The target is a DUF5615 domain-containing protein from Cyanobacteriota, with the sequence: MSAIRLYIDEDSMDKDLIRALRARNVDVITVLETETEGQLDEEQLNLATSQNRVLYSHNIADFCQLHTEFIAEGKTHAGIALLSQDYSIGEQLRAILGLIATKTAEEMQNQLEFLSKYLRNG

The starting binder is a nanobody (VHH), with the sequence: QVQLVESGGGLVQPGGSLRLSCAASGFSVSDYFFNWYRQVPGQGLEWVTSIDPDDGPAYADSVKGRFTVSRDNPKSTVSLQMNSLKPEDTGVYYCMAVGNSPSSPVHWGQGTQVTVSS

Computed backbone of the complex, before any changes:
Amino acid sequence: MSAIRLYIDEDSMDKDLIRALRARNVDVITVLETETEGQLDEEQLNLATSQNRVLYSHNIADFCQLHTEFIAEGKTHAGIALLSQDYSIGEQLRAILGLIATKTAEEMQNQLEFLSKYLRNG
Amino acid sequence: QVQLVESGGGLVQPGGSLRLSCAASGFSVSDYFFNWYRQVPGQGLEWVTSIDPDDGPAYADSVKGRFTVSRDNPKSTVSLQMNSLKPEDTGVYYCMAVGNSPSSPVHWGQGTQVTVSS
Repeated sequence: MSAIRLYIDEDSMDKDLIRALRARNVDVITVLETETEGQLDEEQLNLATSQNRVLYSHNIADFCQLHTEFIAEGKTHAGIALLSQDYSIGEQLRAILGLIATKTAEEMQNQLEFLSKYLRNG
Repeated sequence: QVQLVESGGGLVQPGGSLRLSCAASGFSVSDYFFNWYRQVPGQGLEWVTSIDPDDGPAYADSVKGRFTVSRDNPKSTVSLQMNSLKPEDTGVYYCMAVGNSPSSPVHWGQGTQVTVSS
């Protein structure tokens, strides 16, 4: 069983969020750190998967569609975690930490999670 | 035999409410990610809402605050409560289920018509 490691896609990068995650020892990388800017959503998902990282994104409809296509085509991924950008950075941090506290990396294989559920008890 | 059957559609006036139901059979619903899509006349298929296996919901901006998705795993159903309906919500609403592995097929229902009109 392994702790979740994150990949934050290009459209969801926020310097304050990344700093807050790293201050809590969350293993997170961004598209800038991989030098893969401008890649399509599928290419980002495949890159995250190759590194055994759960992809974090605000692009809910796009990644719901992509997940559906992967499953239909027999493709696999290491996990997708989605949250609306309408949530504050503090709320995004709390939601991500809720996922990490609840799920392992192995449990996220081929899973899509909406992180808003981790904010309802707060 | 796997089936998804939508129900609850109909004609309703603007501002009214409808509750759609998606009844699943032939598979264990607890591990499935469920979606509601709609086909609006003159537009393509539009994502409306989804609910993950742990009851986490997500909504399109156009329906946030008006629609609520829920699931009842013991009854093998997913429901969509639609409040404050608008003419632009008119369309055929489809329930769709996605498994959690490449061997889990995608399942679509036949759709149910929702018409919001005076």

Residues are numbered sequentially along each chain, without an antibody numbering scheme. All structures and binding outcomes here are computed predictions, and none comes from an experiment.

The site on the target includes a helical surface running from I60 to A72, a strand bearing Q111, L112 and F114, and the nearby S116, K117 and R120. In the starting design, the binder's CDR3 lays M96, V98 and V106 against the helix around target T68, while framework residue W47 covers target I60, A61 and C64. Binder F33 in CDR1 and S50, D52 and A58 in CDR2 gather around target F114, and binder D52 and D54 form salt bridges with target K117. Each variant is made from the best design so far and compared with it.

The first variant carries V98L and N100S, both in CDR3. Put simply, the pair is predicted to make the binder stick to the target far less tightly. In the starting design, V98 rests on target T68 and I71, while N100 only grazes target Q109, N110 and Q111. The variant has no reliable binding pose, so its contacts cannot show which mutation is responsible, and the starting design is retained.

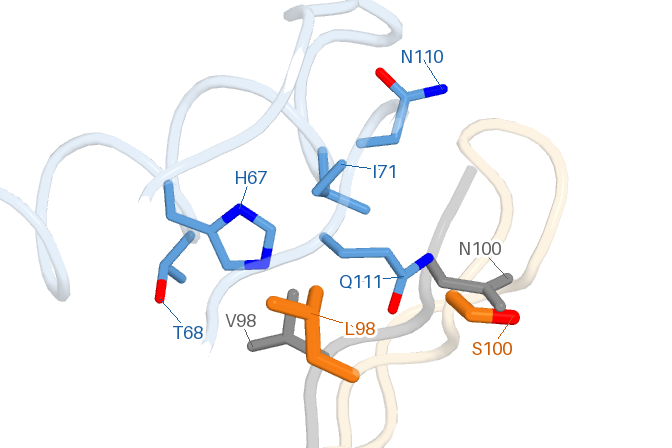
V98L and N100S near target H67, T68, I71, N110 and Q111, with old side chains in gray, new ones in orange and target residues in blue. Here and below, any dashes link polar atoms that lie close in one sampled model; some don't hold up in repeat predictions, and the text doesn't count them.

The next variant combines G56E in CDR2 with V98L. The predicted outcome is a gain in binding. G56, with no side chain, hardly reaches the target, whereas E56 lies against target F114, S116 and K117, hydrogen-bonds to S116 and forms a salt bridge with R120. A long acidic side chain suits this basic patch. L98 keeps the valine's contacts with target T68 and I71. Elsewhere, binder Y37 gains a hydrogen bond to target T68, and binder D52 and D54 no longer sit close to the like charge of target E113. The credit cannot be divided, but leucine is evidently tolerated here, which casts suspicion on N100S in the previous variant. Both mutations are carried forward.

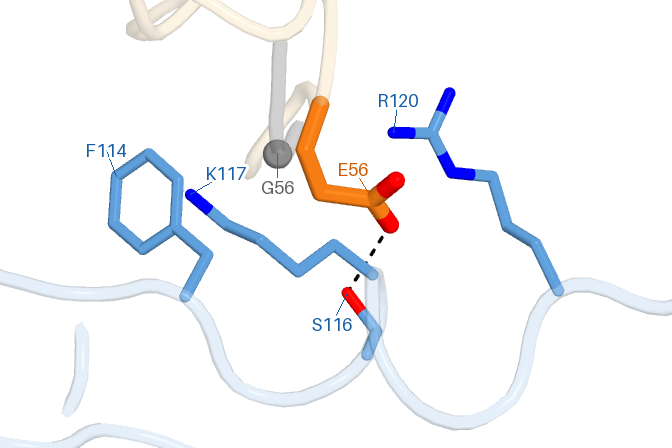
G56E with target F114, S116, K117 and R120.

With D52N, L98G and N100K, predicted binding falls far behind that of the best design so far. D52 had paired with target K117, L98 had covered target T68 and I71, and N100 had made a backbone hydrogen bond to target Q111. No dependable pose remains. Removing both a charge and a hydrophobic side chain plausibly weakens separate parts of the interface at once.

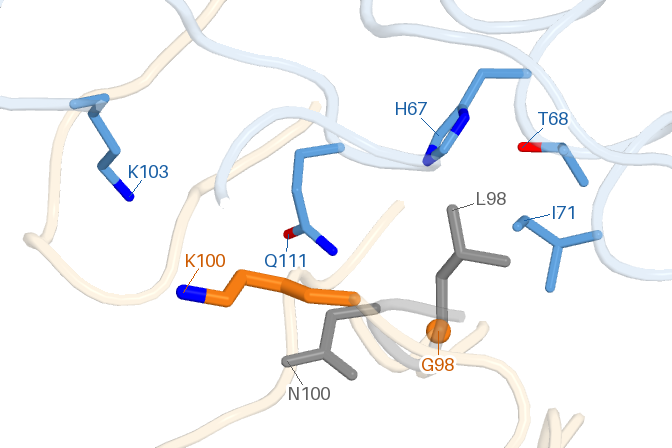
N100K and L98G, laid onto the earlier design's pose, with target H67, T68, I71, K103 and Q111.

The modelled interaction of the P102T variant loses strength against the best design so far. In CDR3, P102 nestles against target I71, G74, T76 and N110, but the threonine holds no stable contact. Proline offers a nonpolar ring and restrains the backbone, and either property may help to seat this loop. The proline stays.

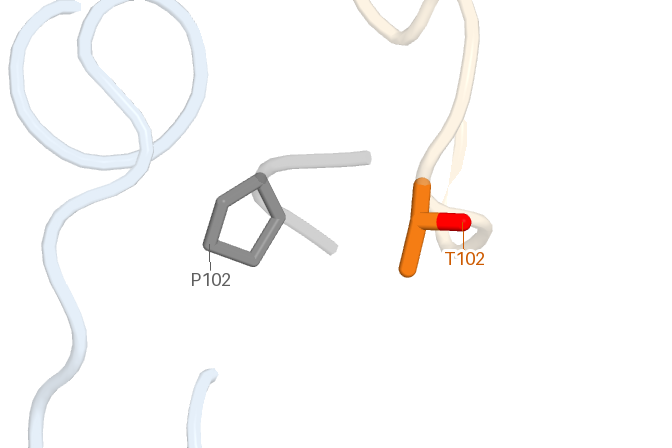
P102T, with the old binder laid onto the new pose and no target residue close enough to be drawn.

After S50D, D52T and D55T, all in CDR2, predicted binding is greatly reduced. S50 and D52 had both touched target F114, while D55 merely brushed target R120. The variant finds no convincing pose. Likely costs are a carboxylate placed against an aromatic ring at position 50 and the removal of the charge with which D52 engages target K117.

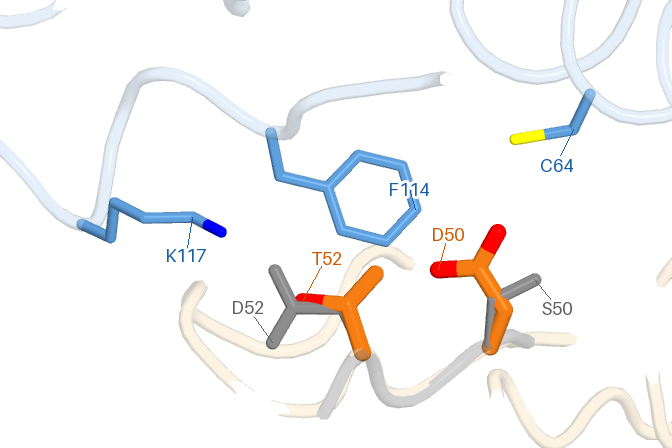
S50D and D52T, laid onto the earlier design's pose, with target C64, F114 and K117.

The E56Y substitution sharply reduces predicted affinity and leaves no reliable pose. Tyrosine can pack and form hydrogen bonds, but it is bulky and uncharged, so it cannot reproduce the glutamate's salt bridge with target R120. Because this mutation is made alone, it suggests that position 56 needs more than a side chain to fill the space.

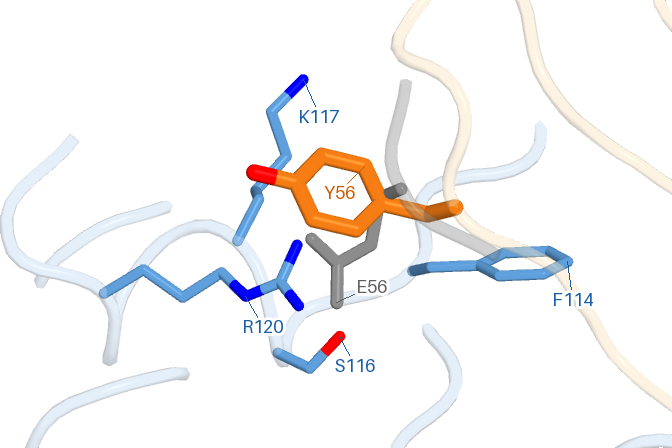
E56Y with target F114, S116, K117 and R120.

With L98I, the binder is expected to stick to the target about as tightly as before. Isoleucine meets target T68 and I71 just as leucine does, although binder P102 loses its contact with I71. This patch appears to accept either branching pattern in an aliphatic side chain. L98 is retained.

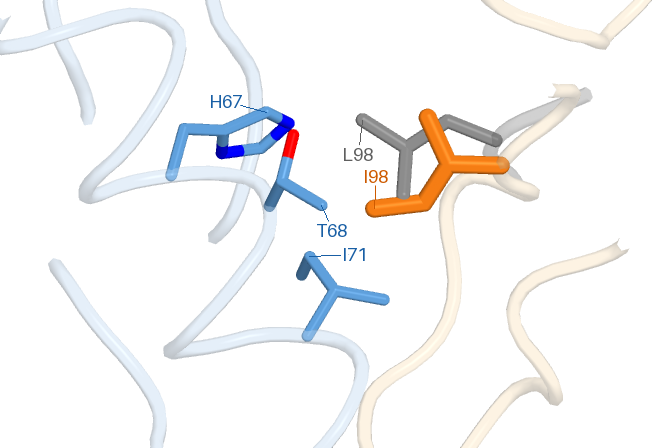
L98I with target H67, T68 and I71.

The computed outcome of E56Q with N100Y is a large loss of binding, with no settled pose. Glutamine has nearly the shape of glutamate but lacks the charge that pairs with target R120, so the result fits a need for an acid at position 56. It does not prove that need, because a bulky ring also enters CDR3 where N100 bonds to target Q111.

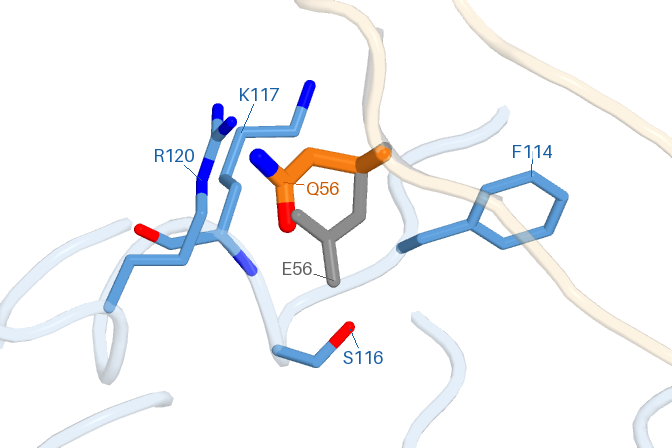
E56Q, laid onto the earlier design's pose, with target F114, S116, K117 and R120.

Predicted binding by the variant carrying D55G and N100D trails far behind the best design so far. D55 only skims target R120, and N100 bonds to target Q111 through the backbone, so the old contacts do not readily explain why no reliable pose is found. A change in loop shape is one possibility.

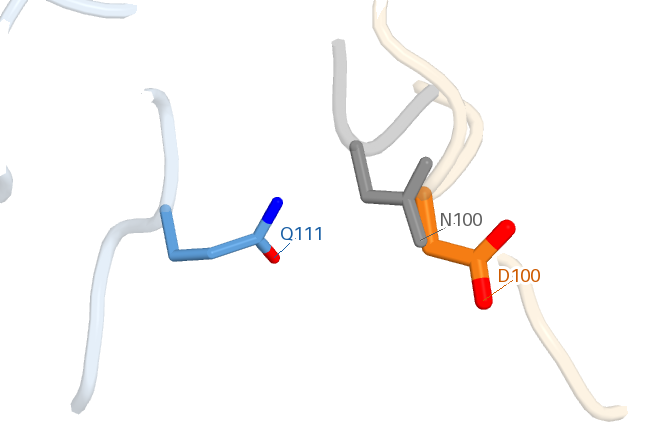
N100D, laid onto the earlier design's pose, with target Q111.

With D52N and L98S, the modelled interaction loses much of its strength and has no dependable pose. Asparagine preserves the size of D52 but cannot form its salt bridge with target K117. Serine puts a small polar group where leucine covered target T68 and I71. Either change could account for the loss.

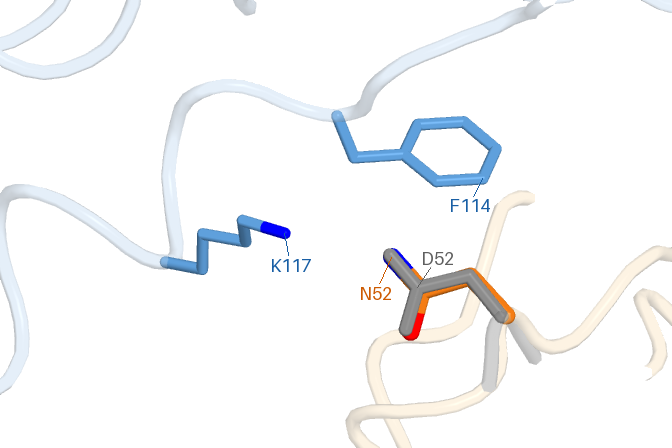
D52N with target F114 and K117.

Binding after S50T, D54L and P102I is predicted to be much weaker, and no pose is well defined. Threonine adds a methyl group beside target F114, leucine removes the acid with which D54 engages target K117, and isoleucine replaces the proline lying against target G74 and T76. The drop exceeds that of P102T, but cannot be assigned to any one mutation.

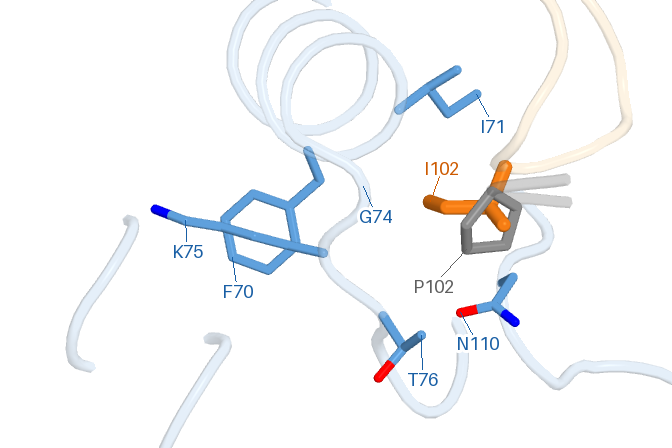
P102I with target F70, I71, G74, K75, T76 and N110.

Together, F33G, S50A and G99D greatly reduce predicted affinity. F33 had rested on target L112 and F114, whereas glycine scarcely touches F114. A50 keeps its contact with F114, and position 99 trades a glancing contact with target I71 for one with Q111. The whole binder shifts: its D31 gains a salt bridge with target R120, but its D52 and D54 lose theirs with K117, and its W47 leaves target I60. The new contacts apparently fail to repay those lost.

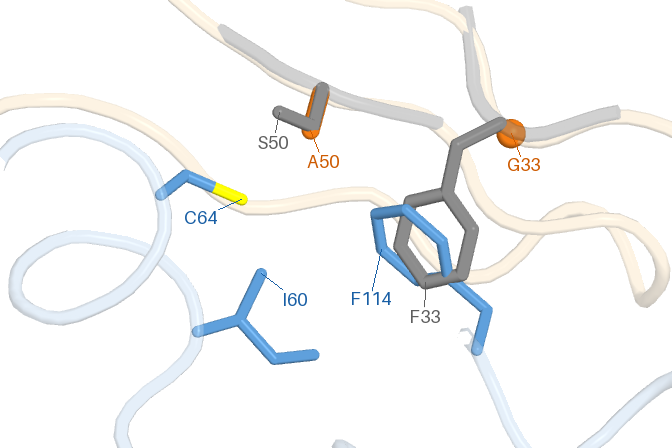
S50A and F33G, with the old binder laid onto the new pose, near target I60, C64 and F114.

In short, L98P with S101T is predicted to make the binder hold the target far less tightly. S101 has only marginal contact with target I71 and N110, while L98 sits directly on the target helix. No reliable pose emerges. Proline shortens the reach of position 98 and removes a backbone NH, which could distort CDR3, though its effect is not isolated.

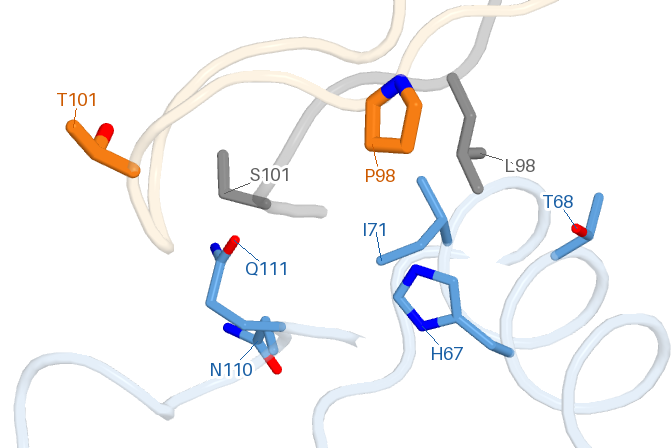
L98P and S101T with target H67, T68, I71, N110 and Q111.

The predicted outcome of D55L with G99W is a large loss of binding, without a credible pose. The original residues only brush target R120 and I71, respectively, so lost contacts explain little. Tryptophan may be too large for a position where glycine lets CDR3 bend, and leucine removes an acid near the target's basic patch.

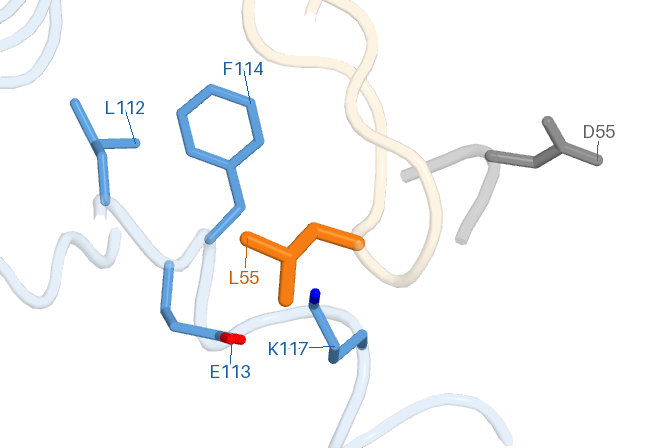
D55L, laid onto the earlier design's pose, with target L112, E113, F114 and K117.

With P57F and V106Q, computed binding falls well short of the best design so far, and the pose is uncertain. P57 hardly touches target F114 but may hold CDR2 in shape beside E56. In CDR3, V106 rests on target A72, whose methyl group offers no hydrogen-bonding partner to a glutamine amide. Both changes are plausible liabilities.

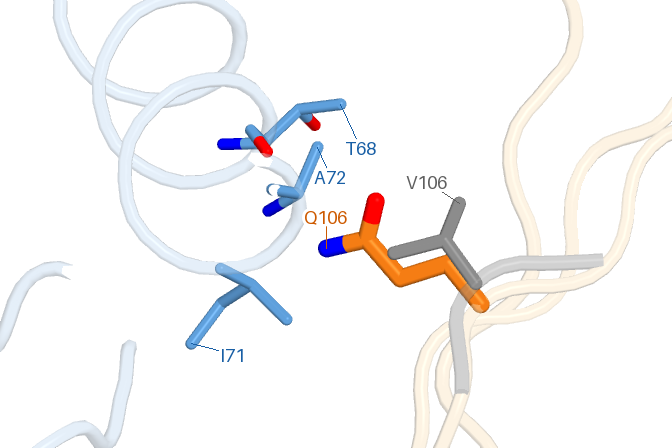
V106Q, laid onto the earlier design's pose, with target T68, I71 and A72.

The interaction made by the F33V variant is predicted to lose a great deal of strength. Phenylalanine reaches from CDR1 to target L112 and F114, but with valine there is no reliable pose. Valine is also hydrophobic, so the likely problem is shape: it is short and branches next to the backbone.

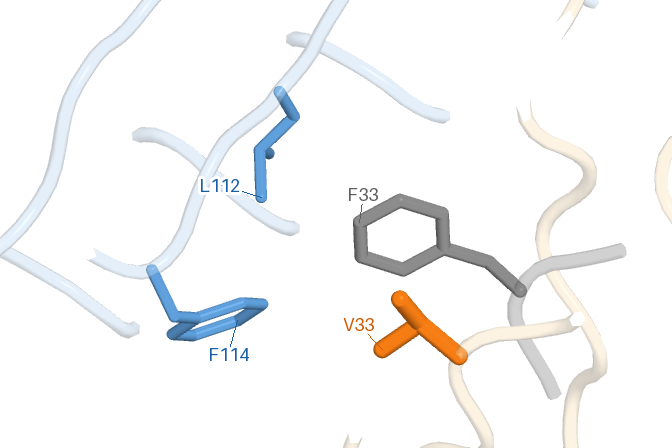
F33V with target L112 and F114.

After D52W, G99W and N100M, predicted binding is heavily reduced and no pose is convincing. A large ring replaces the acid that pairs with target K117, another replaces the glycine near target I71, and methionine takes over the position bonded to target Q111. Crowding and the lost salt bridge may both contribute.

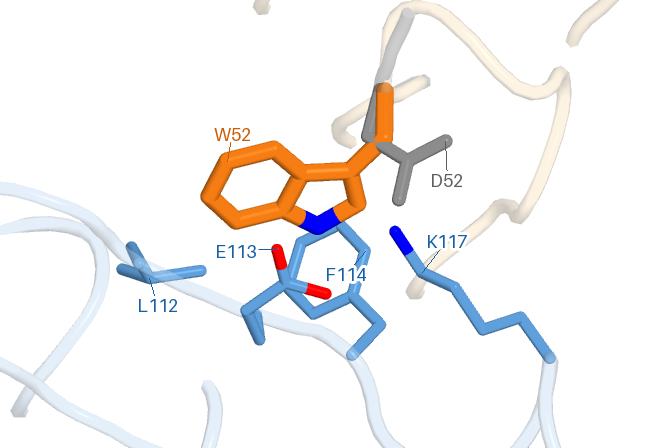
D52W, laid onto the earlier design's pose, with target L112, E113, F114 and K117.

The F33M substitution enhances predicted affinity. Methionine keeps the contact with target F114 but gives up that with L112. Elsewhere, binder E56 now also packs against target R120, while binder P102 loses target I71. The contacts alone do not clearly explain the gain. A reasonable inference is that methionine has the reach that valine and glycine lack, and adapts to F114 more readily than a rigid ring. F33M is carried forward.

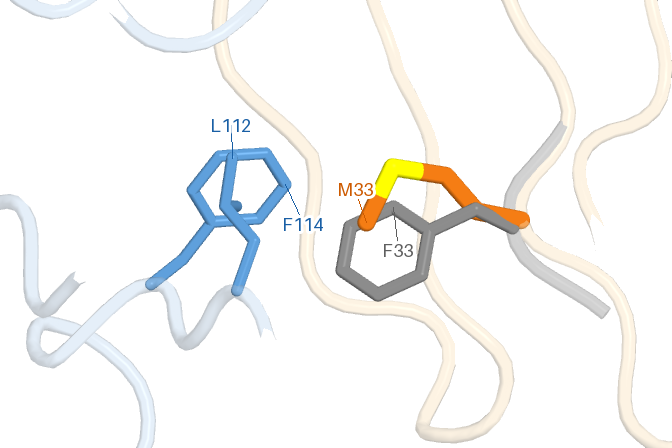
F33M with target L112 and F114.

Put simply, V29F, S101R and V106L together are predicted to make the binder stick more tightly. Position 29 in CDR1 has no lasting target contact before or after, and R101, like the serine, only grazes target I71. L106 keeps target A72 and exchanges I71 for T68, remaining a nonpolar partner for the helix. Binder S103 gains a backbone-to-backbone hydrogen bond with target I71, binder K64 a hydrogen bond to target S84, and binder W47 a contact with target Q65, while binder Y37 loses its bond to target T68. The interface seems to settle differently, and no single mutation can be credited. All three are kept.

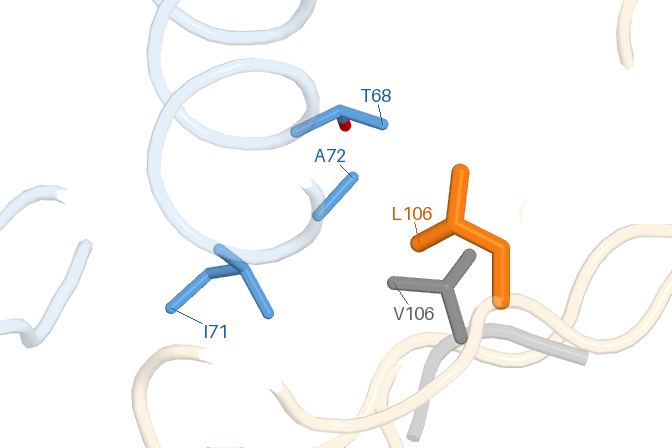
V106L with target T68, I71 and A72.

This variant is the best design overall. It carries V29F, F33M, G56E, V98L, S101R and V106L, has a confidently modelled interface, and is predicted to bind far better than the starting design.

Its sequence is: QVQLVESGGGLVQPGGSLRLSCAASGFSFSDYMFNWYRQVPGQGLEWVTSIDPDDEPAYADSVKGRFTVSRDNPKSTVSLQMNSLKPEDTGVYYCMALGNRPSSPLHWGQGTQVTVSS

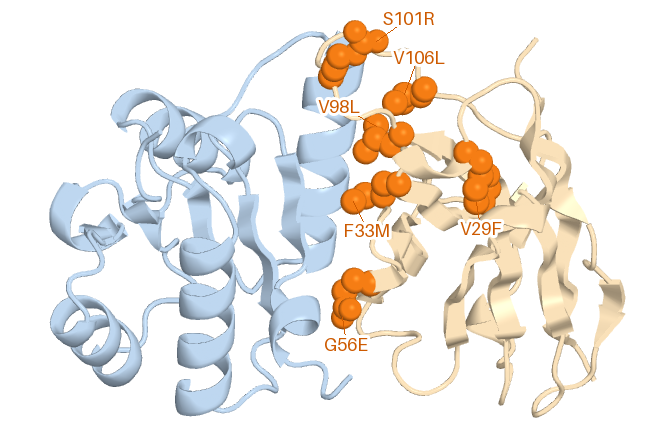
The final complex, with the target in pale blue, the binder in pale orange and side chains that differ from the start as orange spheres.

For this target, the predictions favor an acidic CDR2 beside a hydrophobic contact surface. Binder E56 engages target S116 and R120, while binder D52 and D54 pair with target K117. Target F114 is best served by a long, flexible nonpolar side chain at binder position 33, with the small S50 and A58 alongside. Against target T68, I71 and A72, the predictions favor binder M96, leucine or isoleucine at 98, an aliphatic residue at 106, and proline at 102 beside the adjoining target loop. In the binder's framework, W47 covers the helix around target C64, and K64 pairs with target D86.

The clearest things to avoid, each tested alone, are tyrosine at binder position 56, valine at 33 and threonine at 102. The predictions also disfavor removing the CDR2 acids, putting glycine, serine or proline at 98, and replacing G99 or N100, although those changes appear only in combination and their individual costs remain uncertain.